# Minibinder design against an Actinomycetes phosphoesterase

Target phosphoesterase: MADDSTSAFRAGQTALIVRIPEAEPSVRGWRERLDPSAQAGVPAHITVLFPFLDESRIDTLVHSALADVLGSHQAFDLRFESFGRLPGVLYLVPEPDMQVRQLTEAIADRWPEAPPYGGRFTEIIPHLTIAQGQEGTVLEKIEADLAGSLPFTSHVASVELIVHDGVKWQERASFALGE

Starting binder: MSERERSLEELEELLEKFDGNPEALFEYFFENRGEMSEEEAEFFKEVLFYIFYDFSFYFQYLLSDR

In silico complex, binder last:
Amino acid sequence: MADDSTSAFRAGQTALIVRIPEAEPSVRGWRERLDPSAQAGVPAHITVLFPFLDESRIDTLVHSALADVLGSHQAFDLRFESFGRLPGVLYLVPEPDMQVRQLTEAIADRWPEAPPYGGRFTEIIPHLTIAQGQEGTVLEKIEADLAGSLPFTSHVASVELIVHDGVKWQERASFALGE
Amino acid sequence: MSERERSLEELEELLEKFDGNPEALFEYFFENRGEMSEEEAEFFKEVLFYIFYDFSFYFQYLLSDR
Repeated sequence: MADDSTSAFRAGQTALIVRIPEAEPSVRGWRERLDPSAQAGVPAHITVLFPFLDESRIDTLVHSALADVLGSHQAFDLRFESFGRLPGVLYLVPEPDMQVRQLTEAIADRWPEAPPYGGRFTEIIPHLTIAQGQEGTVLEKIEADLAGSLPFTSHVASVELIVHDGVKWQERASFALGE
Repeated sequence: MSERERSLEELEELLEKFDGNPEALFEYFFENRGEMSEEEAEFFKEVLFYIFYDFSFYFQYLLSDR
């Protein structure tokens, strides 16, 4: 386990995400200002699993296994119509969330070394982060600004592998879901 | 609790009290991070990071601000 408390992202880290391009018109400006993942180059998204395997371990066999695992899951639709909150954090809630959780579970089952503690402690909470580290009054302003943009839907047909190059996240591959 | 470190088993039992309510787990961490040992705080950070993947920078900020 790395002892680095000063950095969120490192070269060679990877993640699996679902892009939500329908969110971009409303959330992009806020995310670029208030969400470190956007500042590091990640588009509006839901994270399927982070961290995934270090880049150095993603060879042709892992790539093929990802294609096989992800391709066995059907494409699905998500509806976004409400916000979620934690202290200092605002996010959009995808509904239903079970298909995203099933993708995470399938990947974690195949590569149990990727999630911390083997993923044993609890279920993930699928979410699309808008802002983090903000006072409640700022979050209220964001919600008010975005309220008229909801609801919207997104069709999820692929999962993207992204890799941090030391400066920004870059898309490495896209894996189609089943039809 | 200020001087006593929890064992991993005790921390896992504490997490079970929040089963099904990860927002309450985060609020517990948020409110109590100043009282946690470094090991305890790291354990919560790792668990919450898994639940809420995108917040790793924010979690490290919260730990430095305790």

All structures and binding outcomes here are computed predictions, not measurements.

## The central loop and its flanking helices

Trial 1 makes Y53F+S64R. Binder Y53, in the loop between helices 3 and 4, rests against target T47, L49 and F50, while S64 has no lasting partner. Think of this pair as a predicted upgrade to binding; it becomes the baseline, the design that subsequent mutations build on. F53 keeps those contacts and adds target V48, T104 and I124, while R64 remains unengaged. Losing the hydroxyl may suit this largely nonpolar site, though neither mutation is tested alone.

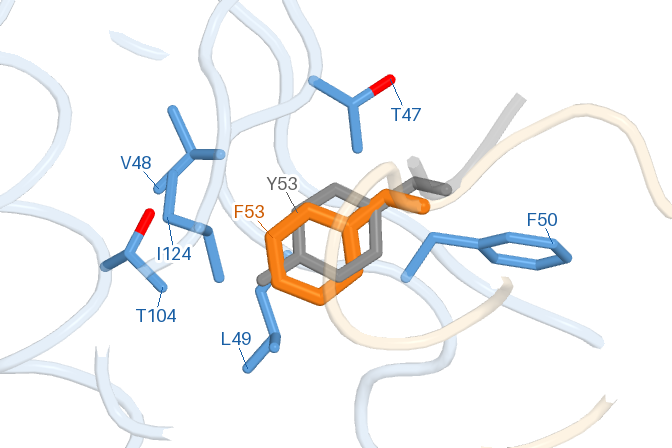
Y53F beside target T47, L49 and F50, with the old side chain gray, the new one orange and target residues blue. The close-ups each come from a single predicted structure, whose polar contacts are dashed; some don't hold up in repeat predictions, and the text doesn't count them.

Trial 2 makes E12Q+Y58F. Binder E12 forms a salt bridge with target R120, and Y58 hydrogen-bonds to the backbone of target P87. The modeled complex suggests that the pair greatly loosens binding versus the baseline, which stands. The variant cannot be placed reliably. Each mutation removes the chemistry behind one polar link, so either could be responsible.

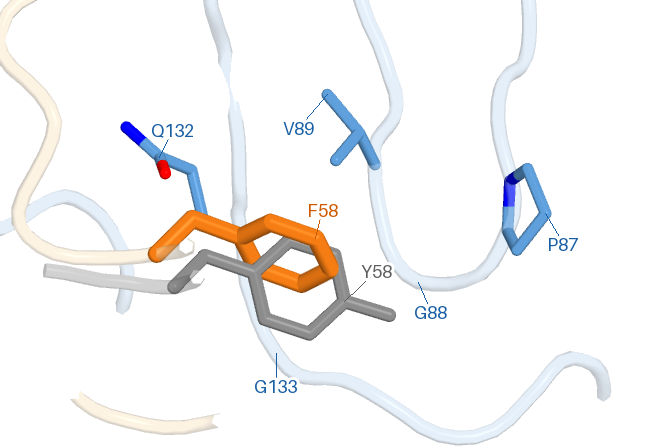
Y58F with target P87, V89 and Q132.

Trial 3 makes E27D+F30A, at helix 2 positions that both touch target P87. The prediction reads: probably a much worse binder, so neither is kept. No dependable pose emerges. The shorter side chains may leave that proline ring uncovered.

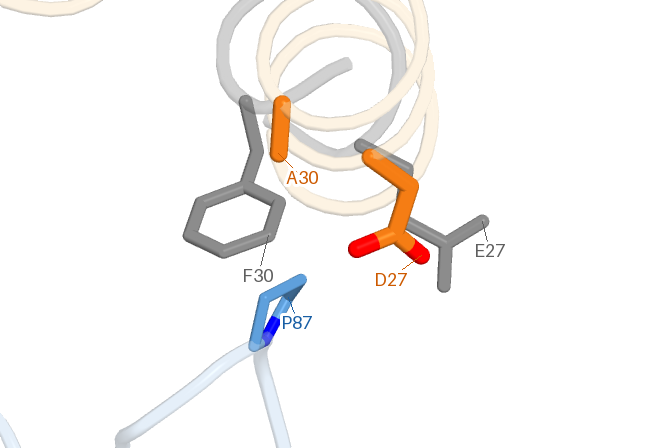
E27D+F30A near target P87, with the variant overlaid on the baseline pose.

## Helices 1 to 3 and the adjoining loop

Trial 4 makes D19R+E23P+F49K. Binder D19 has no stable contact, E23 touches target L86, and F49 lies against target F50 and P51. Relative to the baseline, the trio seems in the model to strongly favor complex formation, and it becomes the new baseline.

R19 hydrogen-bonds to the backbone of target R120 despite their like charges, P23 touches target L86 and I125, and K49 bonds to the backbone of target A8. The binder shifts, bringing its Y50 onto target F50 and P51 and its F53 onto target F9. Long hydrogen-bond donors may help by reaching exposed backbone, and proline may steady the start of helix 2, but their shares cannot be separated.

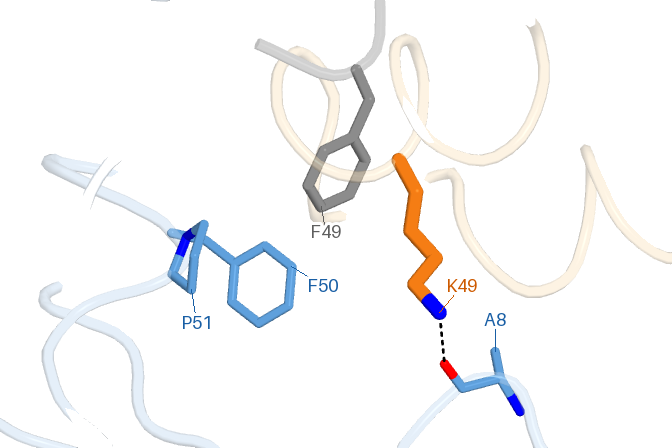
F49K with target A8, F50 and P51.

Trial 5 makes L15R+F43L+F53L. Binder L15 touches target F121, F43 touches target Y117, and F53 sits among target F9, A15, T47, F50, I162 and W169. With these mutations applied, binding is expected to weaken sharply, and the baseline holds. The model finds no convincing placement. Adding charge at one nonpolar contact while shrinking two others plausibly spoils the packing.

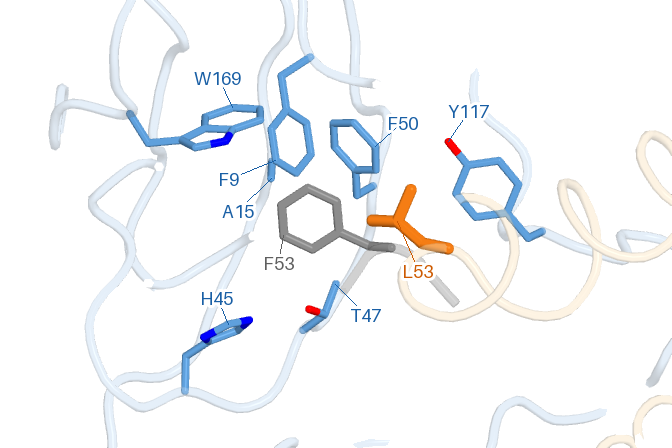
F53L with target F9, T47, F50 and W169.

Trial 6 makes F55V+Y58E. Binder F55 covers target L86, V89, H127 and T129, while Y58 bonds to the backbone of target P87 and lies along V89, Q132 and G133. Think of this as a large downgrade to predicted binding, and it is set aside. In a shifted pose, V55 meets target V42 and W169, E58 makes a backbone hydrogen bond with target Q132, and K49 loses its bond to target A8. Removing both rings probably unseats this stretch.

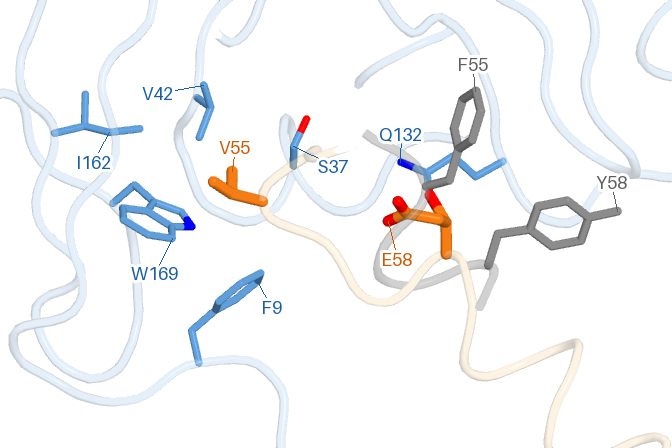
F55V+Y58E near target V42, Q132 and W169, with the old binder overlaid on the new pose.

Trial 7 makes R19Y+F26Y. Binder R19 bonds to the backbone of target R120, and F26 leans on target L86 and P87. The modeled complex suggests much looser binding, so the baseline stays. Y19 only grazes target R120. Y26 keeps its packing and bonds to the backbone of target P87, but binder Y58 loses its own bond there. The new hydroxyl may simply displace an existing partner, leaving the loss at position 19 uncompensated.

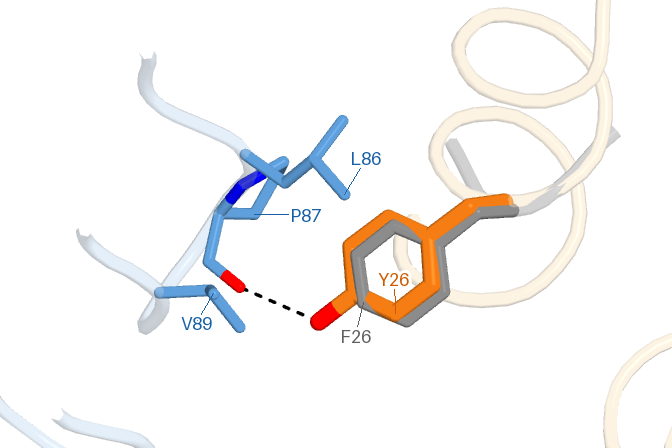
F26Y with target L86, P87 and V89.

Trial 8 makes K49F+F53L. Binder K49 bonds to the backbone of target A8, and F53 occupies the pocket lined by target F9, F50 and W169. The computed verdict is probably a far worse binder, and both are discarded. The pose moves, with F49 on target F50 and P51 and L53 touching only target T47 and L49. Leucine may underfill the pocket, and phenylalanine cannot replace the lysine's hydrogen bond.

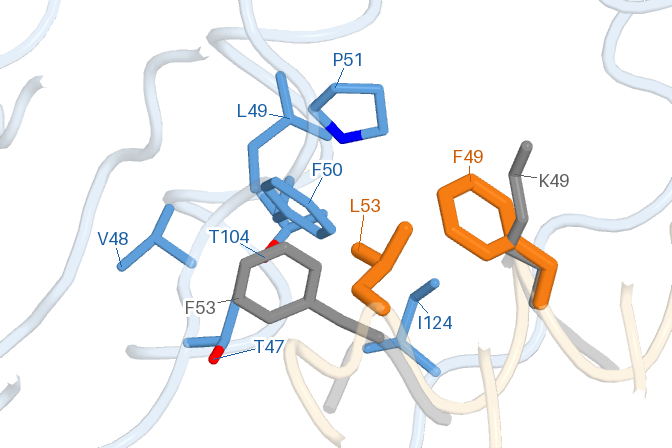
K49F+F53L near target T47, L49, F50 and P51, with the old binder overlaid on the new pose.

## Around the target's 117–125 loop

Trial 9 makes I51A+F55L. Binder I51 touches target F121, and F55 contacts target L86, V89, H127 and T129. Relative to the baseline, the pair is predicted to favor complex formation, and both mutations carry forward. A51 meets target F121 and I124, and L55 meets target V89 and Q132. Binder R19 gains bonds to the backbone of target G119 and T122, and its charge no longer crowds target R120. Smaller nonpolar side chains may let the binder settle more closely against this loop.

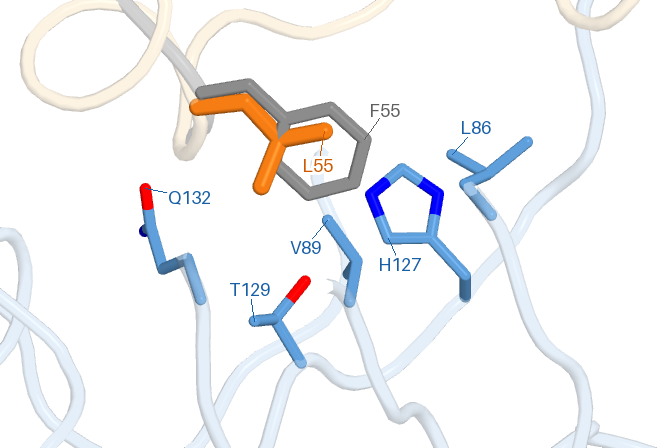
F55L with target L86, V89, H127, T129 and Q132.

Trial 10 makes L15I+G20D+Y50N. Binder L15 touches target R120, G20 skims target T122 and E123, and Y50 spans target P51, Y117, G118, R120 and F121. When these are applied, modeled binding weakens greatly, so none is retained. The pose shifts: I15 meets target F121, D20 sits near target E123, and N50 only brushes the loop. Binder E12 also loses its salt bridge. Repulsion between the neighboring acids and loss of the broad ring are both plausible causes.

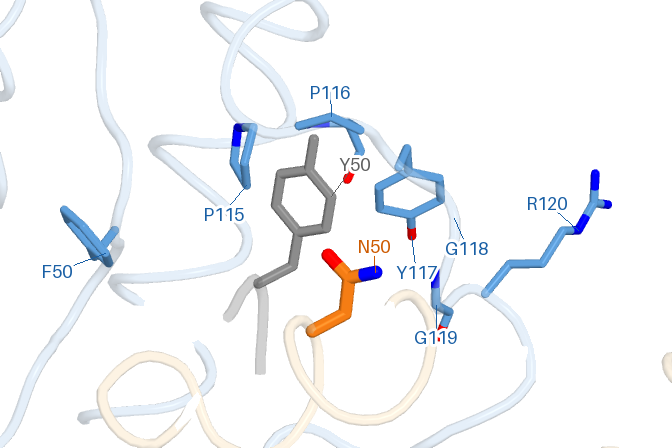
Y50N with target P116, Y117, G119 and R120.

Trial 11 makes F30Y+Y50N. Binder F30 rests on target P87, and Y50 lies across target P51 and the 117–125 loop. Think of the pair as a predicted downgrade, leaving the baseline in place. Y30 still touches target P87, and N50 bonds to the backbone of target P116, but the binder moves and R19 loses its bond to target G119. The setback is milder than in trial 10, yet both suggest that asparagine replaces tyrosine's packing poorly.

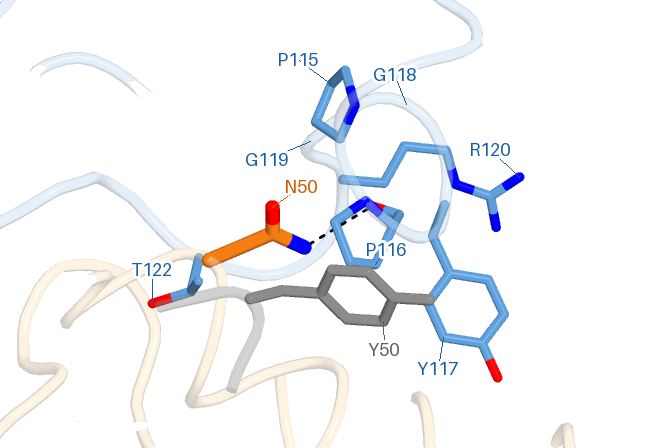
Y50N with target P116, G118, G119 and T122.

Trial 12 makes F18N+R19K+F26V. Binder F18 lightly touches target F121, R19 bonds with target G119, R120 and T122, and F26 covers target L86 and P87. Modeling suggests far looser binding than the baseline, which stays. There is no trustworthy pose to inspect. Lysine keeps the charge but may not reproduce arginine's spread of hydrogen bonds, and losing two rings could disturb both interface and fold.

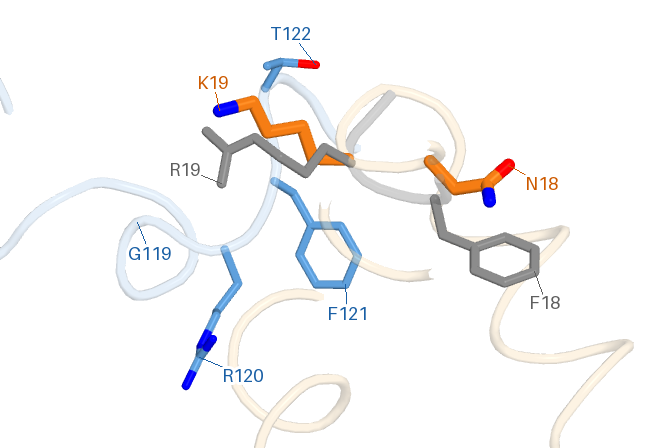
F18N+R19K near target G119, R120, F121 and T122, with the variant overlaid on the baseline pose.

Trial 13 makes P23E+K49F+Y50E. Binder P23 touches target L86 and I125, K49 bonds to target A8, and Y50 spreads over the 117–125 loop. By prediction this is probably a much worse binder, and it is dropped. E23 keeps the proline's partners, F49 lies against target A8, F9 and F50, and E50 touches target Y117 and bonds to the backbone of G118. These contacts apparently do not repay the loss of the tyrosine ring and the lysine's bond.

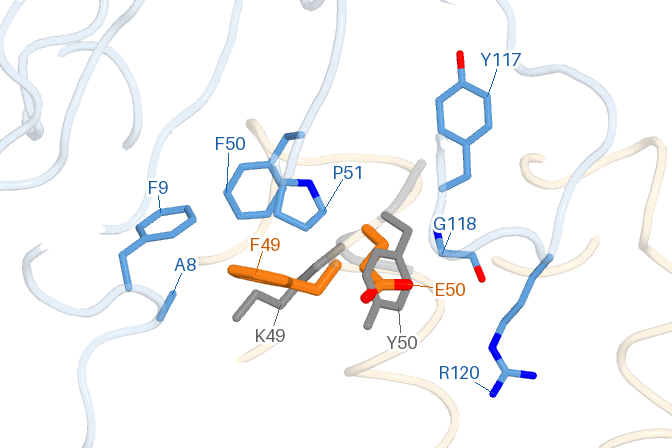
K49F+Y50E with target A8, F9, F50, Y117 and G118.

## The target's N-terminal segment, pocket and L86–P87 patch

Trial 14 makes F26D+K49E+R64Y. Binder F26 sits on target L86 and P87, K49 bonds to target A8, and R64 now forms a salt bridge with target D4. Relative to the baseline, the set is predicted to strongly disfavor complex formation and is not adopted. Its placement is unresolved. Any of the three could contribute: aspartate suits a nonpolar patch poorly, glutamate cannot donate the lysine's bond, and tyrosine cannot form the salt bridge.

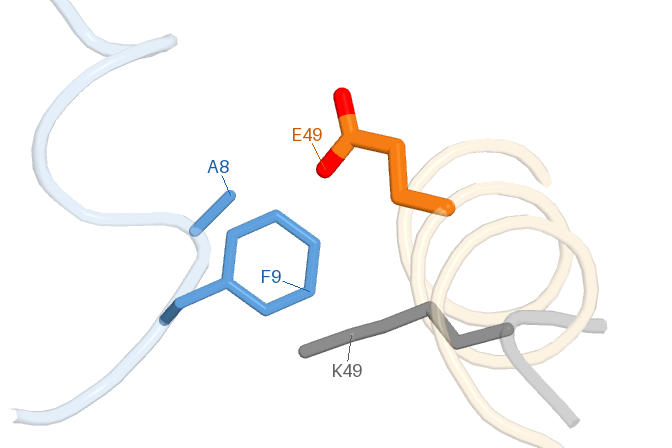
K49E near target A8 and F9, with the variant overlaid on the baseline pose.

Trial 15 makes P22L+F30S+F52H. Binder P22 touches target F121 and I124, F30 touches target P87, and F52 touches target L86 and H127. With these applied, binding is expected to weaken markedly, so the baseline remains. No reliable complex is found. Polar replacements for two phenylalanines may erode the nonpolar face, and leucine may alter the start of helix 2.

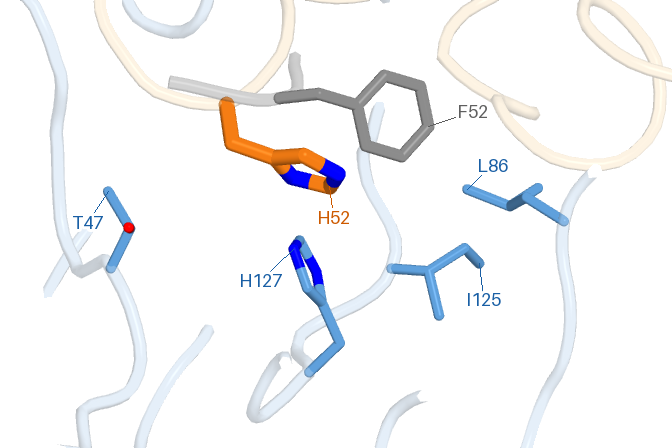
F52H near target L86, I125 and H127, with the variant overlaid on the baseline pose.

Trial 16 makes F53Y+Y58N. Binder F53 fills the pocket by target F9 and W169, and Y58 bonds to target P87 while covering G88, V89, Q132 and G133. Think of this as a steep predicted downgrade; neither mutation is kept. In a changed pose, Y53 contacts target T47, L49 and F50, as in the starting design, and N58 hardly reaches target Q132. The pocket may disfavor a hydroxyl, and asparagine is probably too short to stand in for Y58.

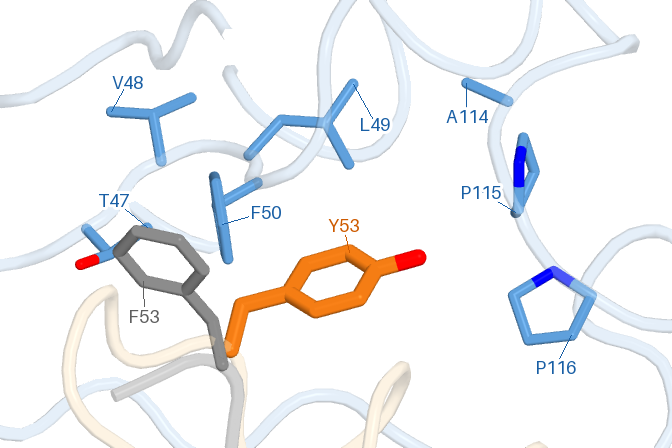
F53Y near target T47, L49 and F50, with the old binder overlaid on the new pose.

Trial 17 makes P23R+K49F. Binder P23 rests against target L86 and I125, and K49 bonds to the backbone of target A8. The modeled complex suggests much looser binding, and the baseline is unchanged. R23 keeps the packing and bonds to the backbone of target R85, while F49 meets target F50, P51 and P116. The binder shifts, breaking the links from its E12 to target R120 and its R19 to target G119. These losses may outweigh the new bond, although K49F is never tested alone.

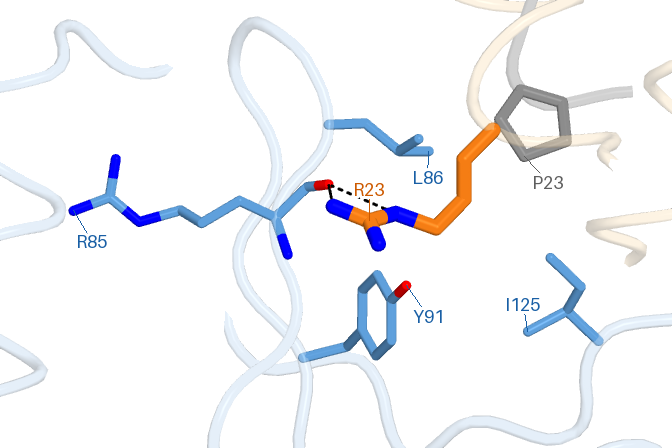
P23R with target R85, L86 and I125.

## The whole interface

The best design comes from trial 9 and carries D19R+E23P+F49K+I51A+Y53F+F55L+S64R. It is predicted to bind far better than the starting binder, with a confidently modeled interface.

Final binder: MSERERSLEELEELLEKFRGNPPALFEYFFENRGEMSEEEAEFFKEVLKYAFFDLSFYFQYLLRDR

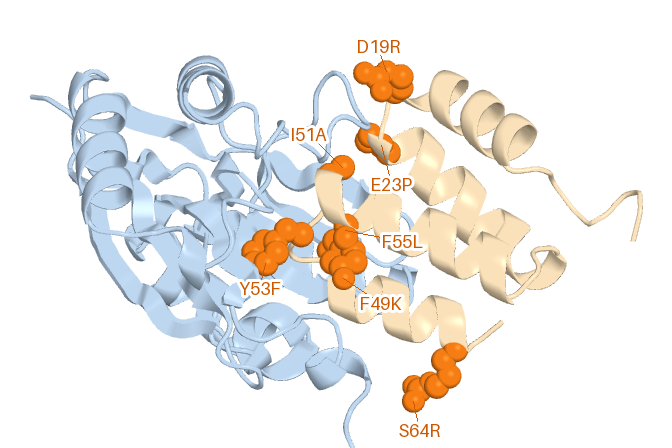
The final complex, with the target pale blue, the binder pale orange and side chains that differ from the start as orange spheres.

The predictions favor a nonpolar, largely aromatic center. Binder F53 fills the pocket formed by target F9, F50, I162 and W169, and binder Y50 lies across the target's 117–125 loop. Binder F26, F30 and F52 cover target L86 and P87, with binder Y58 adding both a ring and a hydrogen bond. At binder positions 51 and 55, the smaller alanine and leucine are favored as a pair.

Around that center, the models prefer long donors that reach target backbone: binder R19 to target G119 and R120, and binder K49 to target A8. Binder P23 touches target L86 and I125, while binder E12 and R64 pair with target R120 and D4, respectively.

Because every trial combines mutations, these individual roles are inferences. Taken together, the predictions argue against small or polar replacements for the retained aromatics, an acid beside target E123, and giving up the backbone hydrogen bonds at binder positions 19 and 49 for extra aromatic bulk.